The target was an alkylhydroperoxidase from an unclassified Thermotoga.

Target sequence: MGDFELWRKTFPEVSGAVMRMRNKSFSDGAIPAKYKVLMALLVSVMEKCKPCAQSYYRKALELGATDEEIKEVFEVAITMGACISETWAREVWKYGRNIENQGESCCK

Starting nanobody, numbered sequentially along the chain: EVQLVESGGGLVQAGESLRLSCAASGSVLRIYWAGWYRQPPGKQREGVAAINAGDKITYAESVKGRFAISKANAKNTVYLQMNSLRPEDTAVYYCKVLDGMNYYWGQGTQVTVSS

In silico complex, binder last:
Amino acid sequence: MGDFELWRKTFPEVSGAVMRMRNKSFSDGAIPAKYKVLMALLVSVMEKCKPCAQSYYRKALELGATDEEIKEVFEVAITMGACISETWAREVWKYGRNIENQGESCCK
Amino acid sequence: EVQLVESGGGLVQAGESLRLSCAASGSVLRIYWAGWYRQPPGKQREGVAAINAGDKITYAESVKGRFAISKANAKNTVYLQMNSLRPEDTAVYYCKVLDGMNYYWGQGTQVTVSS
């Protein structure tokens, strides 16, 4: 019995609920299932979840994603990482300039 | 809940053909990917054939040219046409499907090929 099947038997209500959420969220709708899986791959890379990334990479191929489509997912992930870091760095820099300019030290 | 039932197995002579069916029922939304696997006596389960959502097909080298996988989404059914059967094809055959992001396995159907 695989680890996942043992997990489902051990926690049937919660794991069953997760299975139902996956079926609902990742089926064809306004967004085709392939692109939902590519979104999950992107999230997996951004959140650094190795088992998630491996699973969604395989599922992307199973849903017909091309190598070029998967490469673009990685490009978006890298770009978002840069944007997130830049946004935070700008906030920290702004705060630092305000401390220096306002003289917020208790020593006069 | 997805339920899979394989059928079409049985005892045949070498060189004959069988067609396996795997019918999905219950709360099936769509079969996005399907595969056939087999477990020969005393051996580990091995992949035989798979078809993705874009209808790209892969086969194990040992069955290429003899077996054909297909799916009928309107019937939620996956097929495996097995031609030119050999004694080494003797195994329990299982279907596996991806519906949404969940994999489901069938219970298996026995195929026995006598020489």
């Amino acid at each position: 019995m695989g680890d996942f099947e043992l997990w489902r038997k051990t926690f049937p209500e919660v794991s069953g609920a997760v299975m139902r959420m996956r079926n609902k969220s990742f089926s064809d709708g306004a967004i085709p299932a392939k692109y939902k899986v590519l979104m999950a791959l992107l999230v997996s890379v951004m959140e650094k979840c190795k088992p998630c990334a491996q699973s969604y990479y395989r599922k992307a191929l199973e849903l017909g994603a091309t190598d070029e489509e998967i490469k673009e997912v990685f490009e978006v992930a890298i770009t978002m990482g840069a944007c997130i870091s830049e946004t935070w760095a700008r906030e920290v820099w702004k705060y630092g300039r305000n401390i220096e300019n306002q003289g917020e030290s208790c020593c006069k | 809940e997805v339920q899979l039932v394989e059928s079409g197995g049985g005892l045949v002579q070498a060189g004959e053909s069988l067609r396996l069916s795997c019918a999905a029922s219950g709360s099936v939304l769509r079969i996005y990917w399907a595969g056939w696997y087999r477990q020969p006596p005393g051996k580990q389960r091995e992949g035989v054939a798979a078809i993705n959502a874009g209808d790209k097909i892969t086969y194990a080298e040992s069955v290429k040219g003899r077996f054909a996988i297909s799916k009928a989404n309107a019937k939620n059914t996956v097929y495996l046409q097995m031609n030119s059967l050999r004694p080494e094809d003797t195994a329990v055959y299982y279907c596996k499907v991806l519906d949404g992001m969940n994999y489901y396995w069938g219970q298996g159907t026995q195929v026995t090929v006598s020489s």

Every structure here was computed rather than measured, so each effect on binding should be read as a prediction.

## Variant 1: A53L+Y103G

With A53L in CDR2 and Y103G in CDR3, predicted binding was weaker than for the starting nanobody, the first parent. A53 had shared a backbone hydrogen bond with target E62 and rested against L63, while Y103 lay against target K59 and E62 and hydrogen-bonded to E62. The variant could not be placed reliably. Crowding by leucine or loss of the tyrosine side chain could each have been responsible.

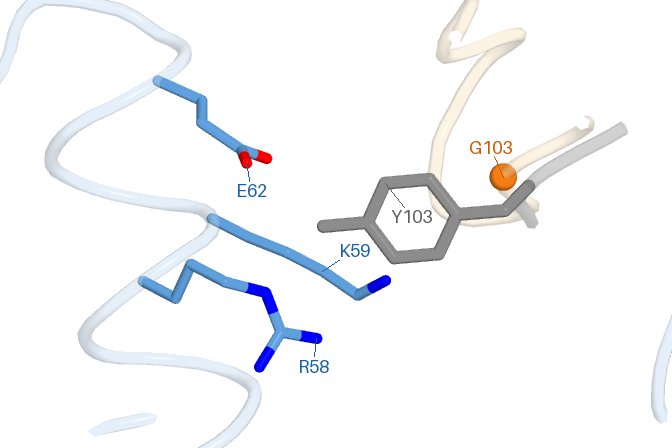
Y103G near target R58, K59 and E62, with the old side chain in gray, the new in orange and target residues in blue. Throughout, dashed lines are the polar contacts of just the one model drawn; the description keeps to bonds found in a majority of the models.

## Variant 2: N52R

The CDR2 mutation N52R was inferior by the score. Asparagine had hydrogen-bonded to the backbone of target L61 and leaned on E62. Arginine might seem a natural partner for that glutamate, but no dependable complex emerged. A short amide probably suited the backbone contact better than a long, charged chain.

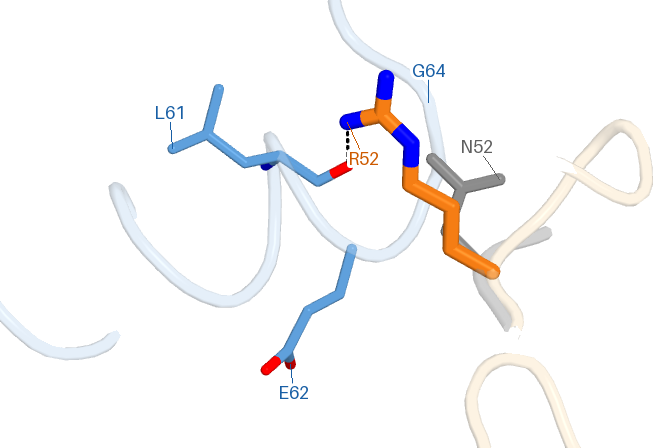
N52R beside target L61, E62 and G64.

## Variant 3: A53S+Y103M

The modelled interface deteriorated with A53S+Y103M. Serine put a hydroxyl where alanine had met the nonpolar target L63, and methionine lacked both the ring and the hydrogen-bond donor that tyrosine had offered target K59 and E62. The binding mode became uncertain, and the two effects could not be separated.

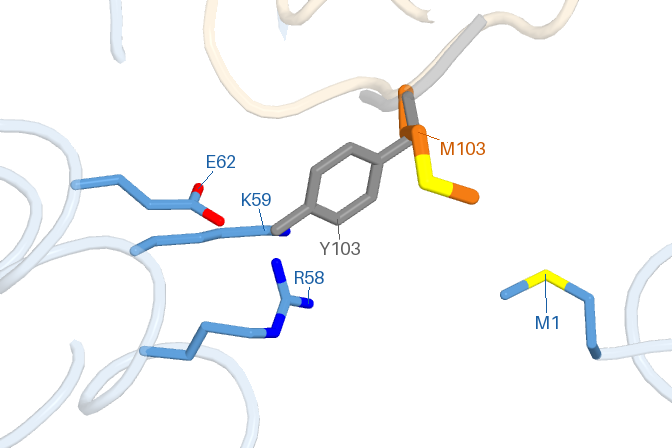
Y103M with target R58, K59 and E62.

## Variant 4: Y103R

Y103R on its own gave weaker predicted binding. Arginine could in principle have replaced the hydrogen bond to target E62 with a salt bridge, but it also brought positive charge near target K59 and gave up the aromatic ring. No convincing arrangement was found, suggesting that charge pairing could not stand in for tyrosine's fit.

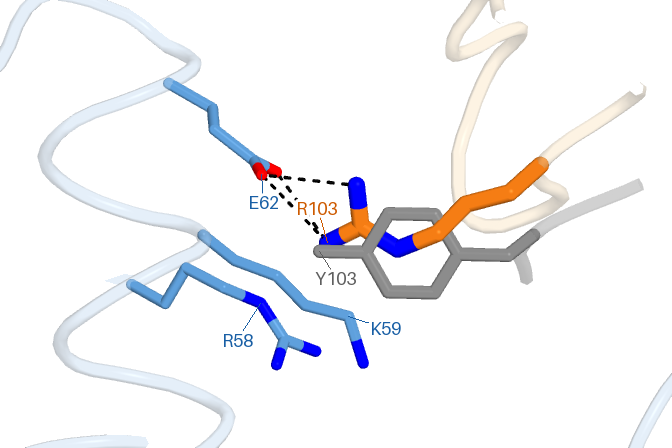
Y103R near target R58, K59 and E62.

## Variant 5: I31L+G54A

I31L in CDR1 and G54A in CDR2 together improved the modelled interface, and this variant became the parent. Position 31 made no consistent contact before or after, and the new methyl group at 54 only grazed target G64.

Other contacts shifted. Binder Y32 traded its packing and backbone-directed hydrogen bond at target D28 for a hydrogen bond to that residue's side chain. Binder M101 gained a backbone hydrogen bond to target N23 and lost its packing against K59. The benefit may have come from a resettling of the loops, but neither mutation could be credited alone.

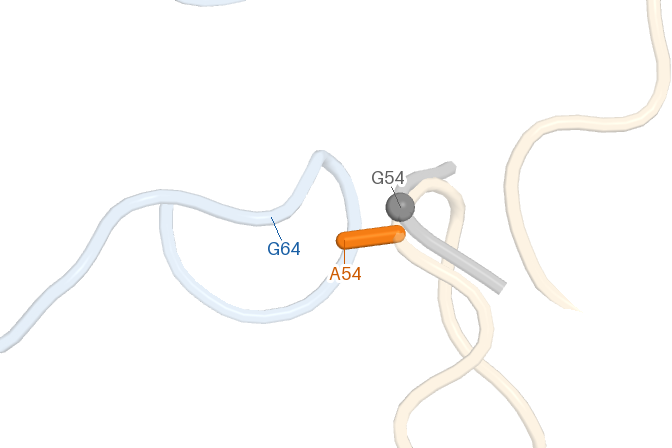
G54A next to target G64.

## Variant 6: R30N

Predicted binding was essentially unchanged by R30N in CDR1, and the parent was retained. The salt bridge between arginine and target D28 gave way to a glancing contact. That ion pair apparently contributed little, as is common when water competes for both charges.

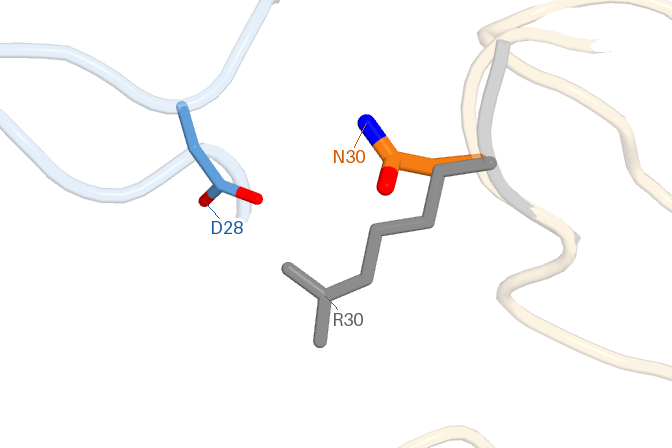
R30N opposite target D28.

## Variant 7: Y103I

Y103I was far inferior by the score, and the nanobody no longer had a well-defined position on the target. Isoleucine was hydrophobic, but its short, branched side chain could neither donate a hydrogen bond to target E62 nor offer K59 a flat face. Nonpolar bulk alone seemed insufficient here.

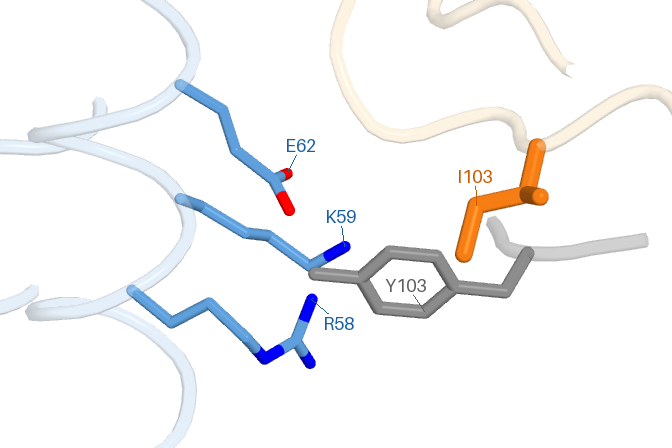
Y103I alongside target R58, K59 and E62.

## Variant 8: L29F+Y32T

The CDR1 pair L29F+Y32T made predicted binding much weaker. In the parent, L29 touched target N23, while Y32 covered target A33 and L63 and hydrogen-bonded to D28. The variant yielded no trustworthy complex. Threonine was plausibly too small to cover that nonpolar patch, although the larger residue at 29 could also have interfered.

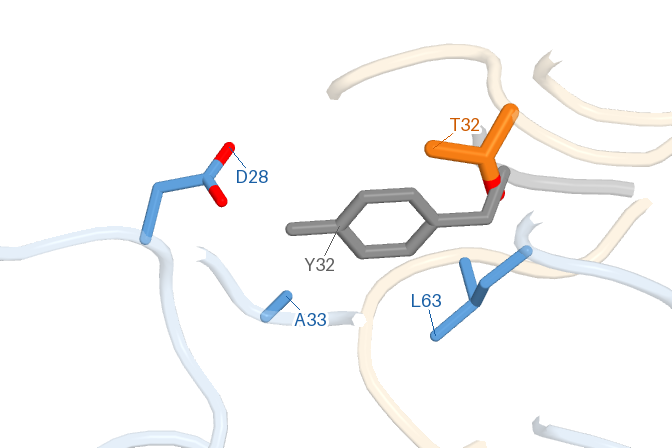
Y32T with target D28, A33 and L63.

## Variant 9: Y103W

With Y103W, the modelled interface deteriorated sharply. Tryptophan kept an aromatic surface and a hydrogen-bond donor, but its ring system was broader and its donor differently placed, and no reliable binding mode resulted. Together with the earlier replacements, this suggested that target K59 and E62 called for tyrosine's particular shape and hydroxyl.

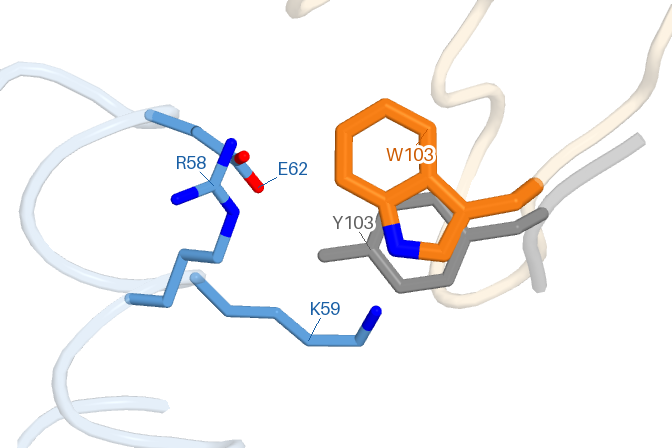
Y103W beside target R58, K59 and E62.

## Variant 10: L29F+D99L

Combining L29F with D99L in CDR3 left the design level with the parent by the score, so neither was kept. Phenylalanine lay against target N23 as leucine had, and position 99 only brushed N23 whether charged or nonpolar. Both sites appeared tolerant, which made Y32T the likelier cause of the loss in variant 8.

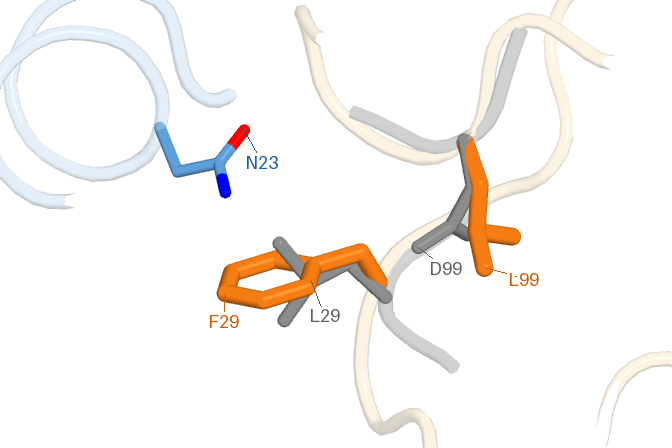
L29F+D99L around target N23.

## Variant 11: A53M+G100I

Predicted binding was far weaker for A53M+G100I, which could not be positioned with confidence. A53 had sat close enough to target E62 for their backbones to hydrogen-bond, probably leaving little room for methionine. G100, in CDR3, had scarcely touched target N23, but glycine permits backbone angles that isoleucine resists. Either mutation might have disturbed its loop.

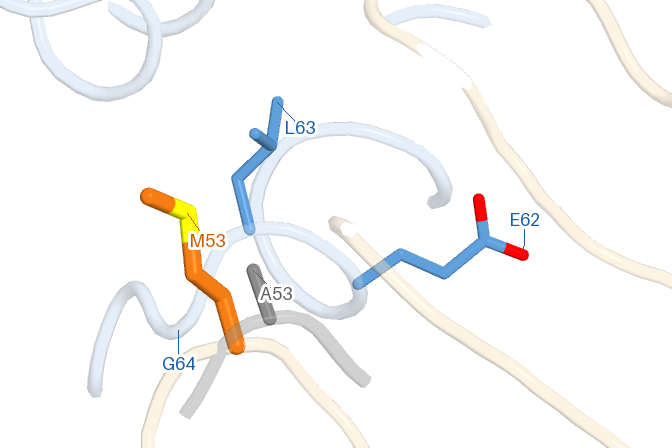
A53M near target E62, L63 and G64.

## Variant 12: N102Y

N102Y in CDR3 made predicted binding stronger and was carried forward. Asparagine had touched target M19 and hydrogen-bonded to R22 and N23. Tyrosine gave up the bond to N23 but kept one to R22, and it packed against target F4, M19, R22 and N23. The ring probably helped by covering more of this mixed nonpolar and polar surface while retaining a polar link.

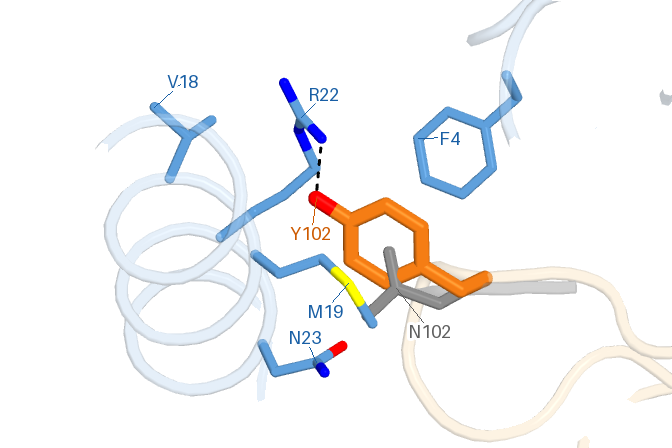
N102Y among target F4, V18, M19, R22 and N23.

## Variant 13: W33K+L98A

The modelled interface deteriorated greatly under W33K+L98A. W33 in CDR1 had rested on target E62, and L98 in CDR3 on target K59. The variant had no credible placement, even though lysine offered a charge complementary to E62. Both mutations removed nonpolar surface that may have shielded the hydrocarbon stems of these charged residues, but their shares were unresolved.

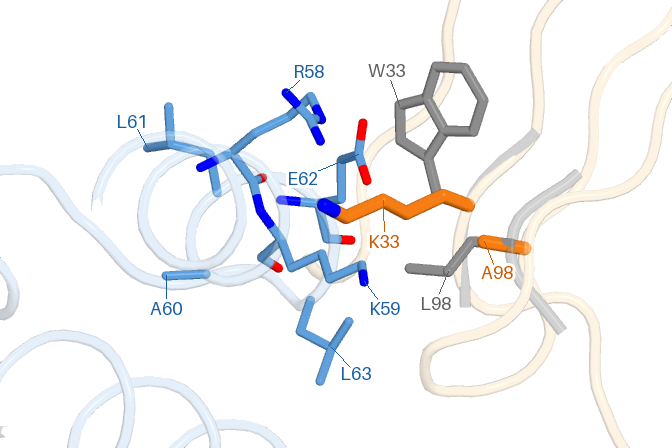
W33K+L98A laid onto the parent's pose, near target K59, E62 and L63.

## Variant 14: Y102F

Y102F was much inferior to its parent by the score. Phenylalanine retained the ring that had met target F4, M19, R22 and N23, yet the complex became uncertain. Only a hydroxyl had been removed, which pointed to the hydrogen bond with R22, made by both asparagine and tyrosine, as an important anchor.

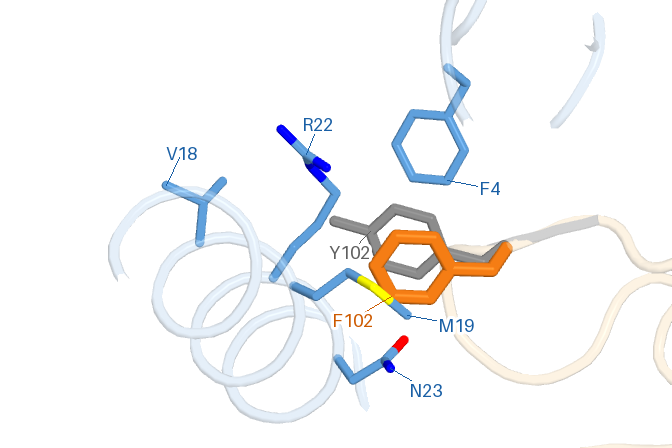
Y102F laid onto the parent's pose, amid target F4, M19, R22 and N23.

## Variant 15: N52I+D99R

N52I+D99R led to much weaker predicted binding and no settled binding mode. Isoleucine could not reproduce asparagine's side-chain hydrogen bond to the backbone of target L61, a loss consistent with the result for N52R. Position 99 had hardly reached target N23, but reversing its charge may also have mattered, particularly with target R22 in the same region.

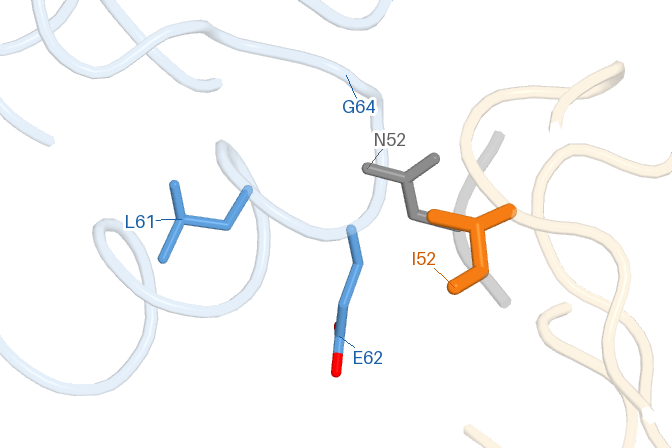
N52I with target L61, E62 and G64.

## Variant 16: Y32W+D99L

Y32W+D99L was superior by the score and became the parent. Tryptophan stayed against target A33 and L63 but lost tyrosine's hydrogen bond to D28, while L99 made no persistent contact. A larger ring may have covered the nonpolar patch better, in keeping with the suspected cost of threonine. D99L had been neutral alongside L29F, making Y32W the likelier contributor, although it was never tested alone.

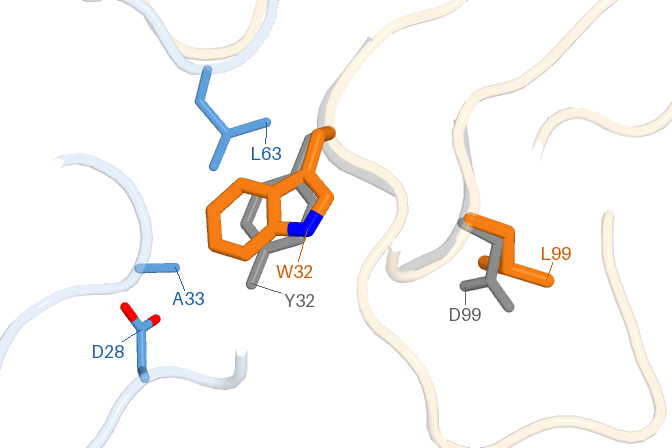
Y32W+D99L, shown with target D28, A33 and L63.

## Variant 17: L98N

L98N caused a large deterioration of the modelled interface. Leucine had packed against target K59, whereas the similarly sized but polar asparagine only skimmed K59 and E62. Binder M101 also lost its packing on target V37, and binder Y103 its packing on K59. Leucine thus seemed to support its CDR3 neighbours as well as making its own contact.

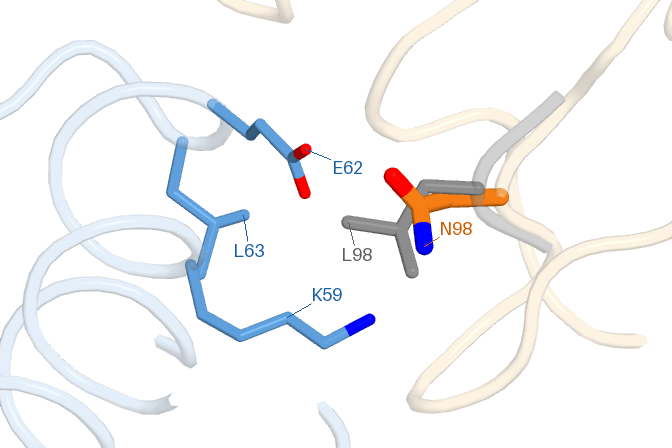
L98N facing target K59, E62 and L63.

## Variant 18: L98F

With L98F, predicted binding was much weaker. Phenylalanine kept the contact with target K59 and extended to E62 and L63, so the contacts alone did not explain the loss. The rigid ring may have fitted awkwardly where leucine sat comfortably.

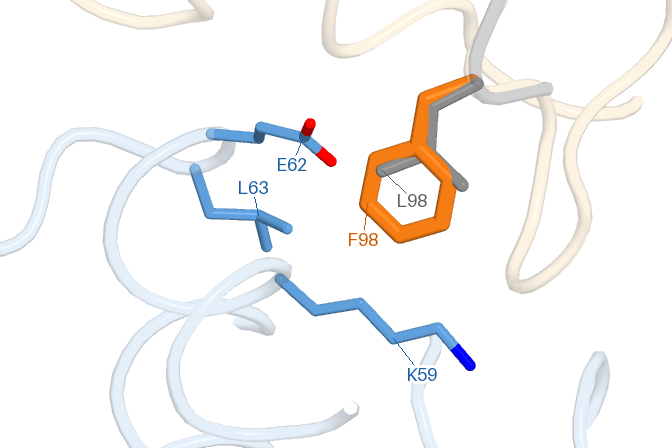
L98F against target K59, E62 and L63.

## The resulting design

The best design was variant 16, carrying I31L+Y32W+G54A+D99L+N102Y. Its predicted binding was far stronger than that of the starting nanobody, and its interface was modelled with moderate confidence.

Final sequence: EVQLVESGGGLVQAGESLRLSCAASGSVLRLWWAGWYRQPPGKQREGVAAINAADKITYAESVKGRFAISKANAKNTVYLQMNSLRPEDTAVYYCKVLLGMYYYWGQGTQVTVSS

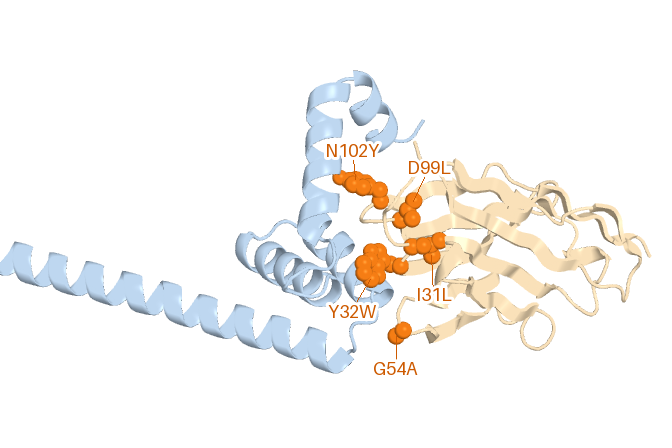
The final complex, with the target in pale blue, the binder in pale orange and the side chains that differ from the start as orange spheres.

## What the predictions favored

Along the target's helical stretch from K59 to L63, the predictions favored closely matched side chains: tyrosine at binder position 103 for packing and a hydrogen bond to E62, leucine at 98 against K59, and asparagine at 52 for the L61 backbone. Binder A53 and W33 also sat here and appeared worth keeping, although they were changed only in pairs.

At target F4, M19, R22 and N23, the preferred residue was tyrosine at binder position 102, combining a ring with a hydrogen bond. Neighbouring binder M101 contacted target R22, F26, V37 and K59 but was never varied. Target A33 and L63 appeared to suit a large aromatic residue at binder position 32, while polar contacts with target D28 seemed dispensable. Binder positions 29 and 30 tolerated the changes tried, as did 99 for leucine.

The predictions argued against trading packed side chains for apparent charge complementarity, removing the hydroxyl at 102, replacing Y103 or N52, and making position 98 smaller, polar or aromatic.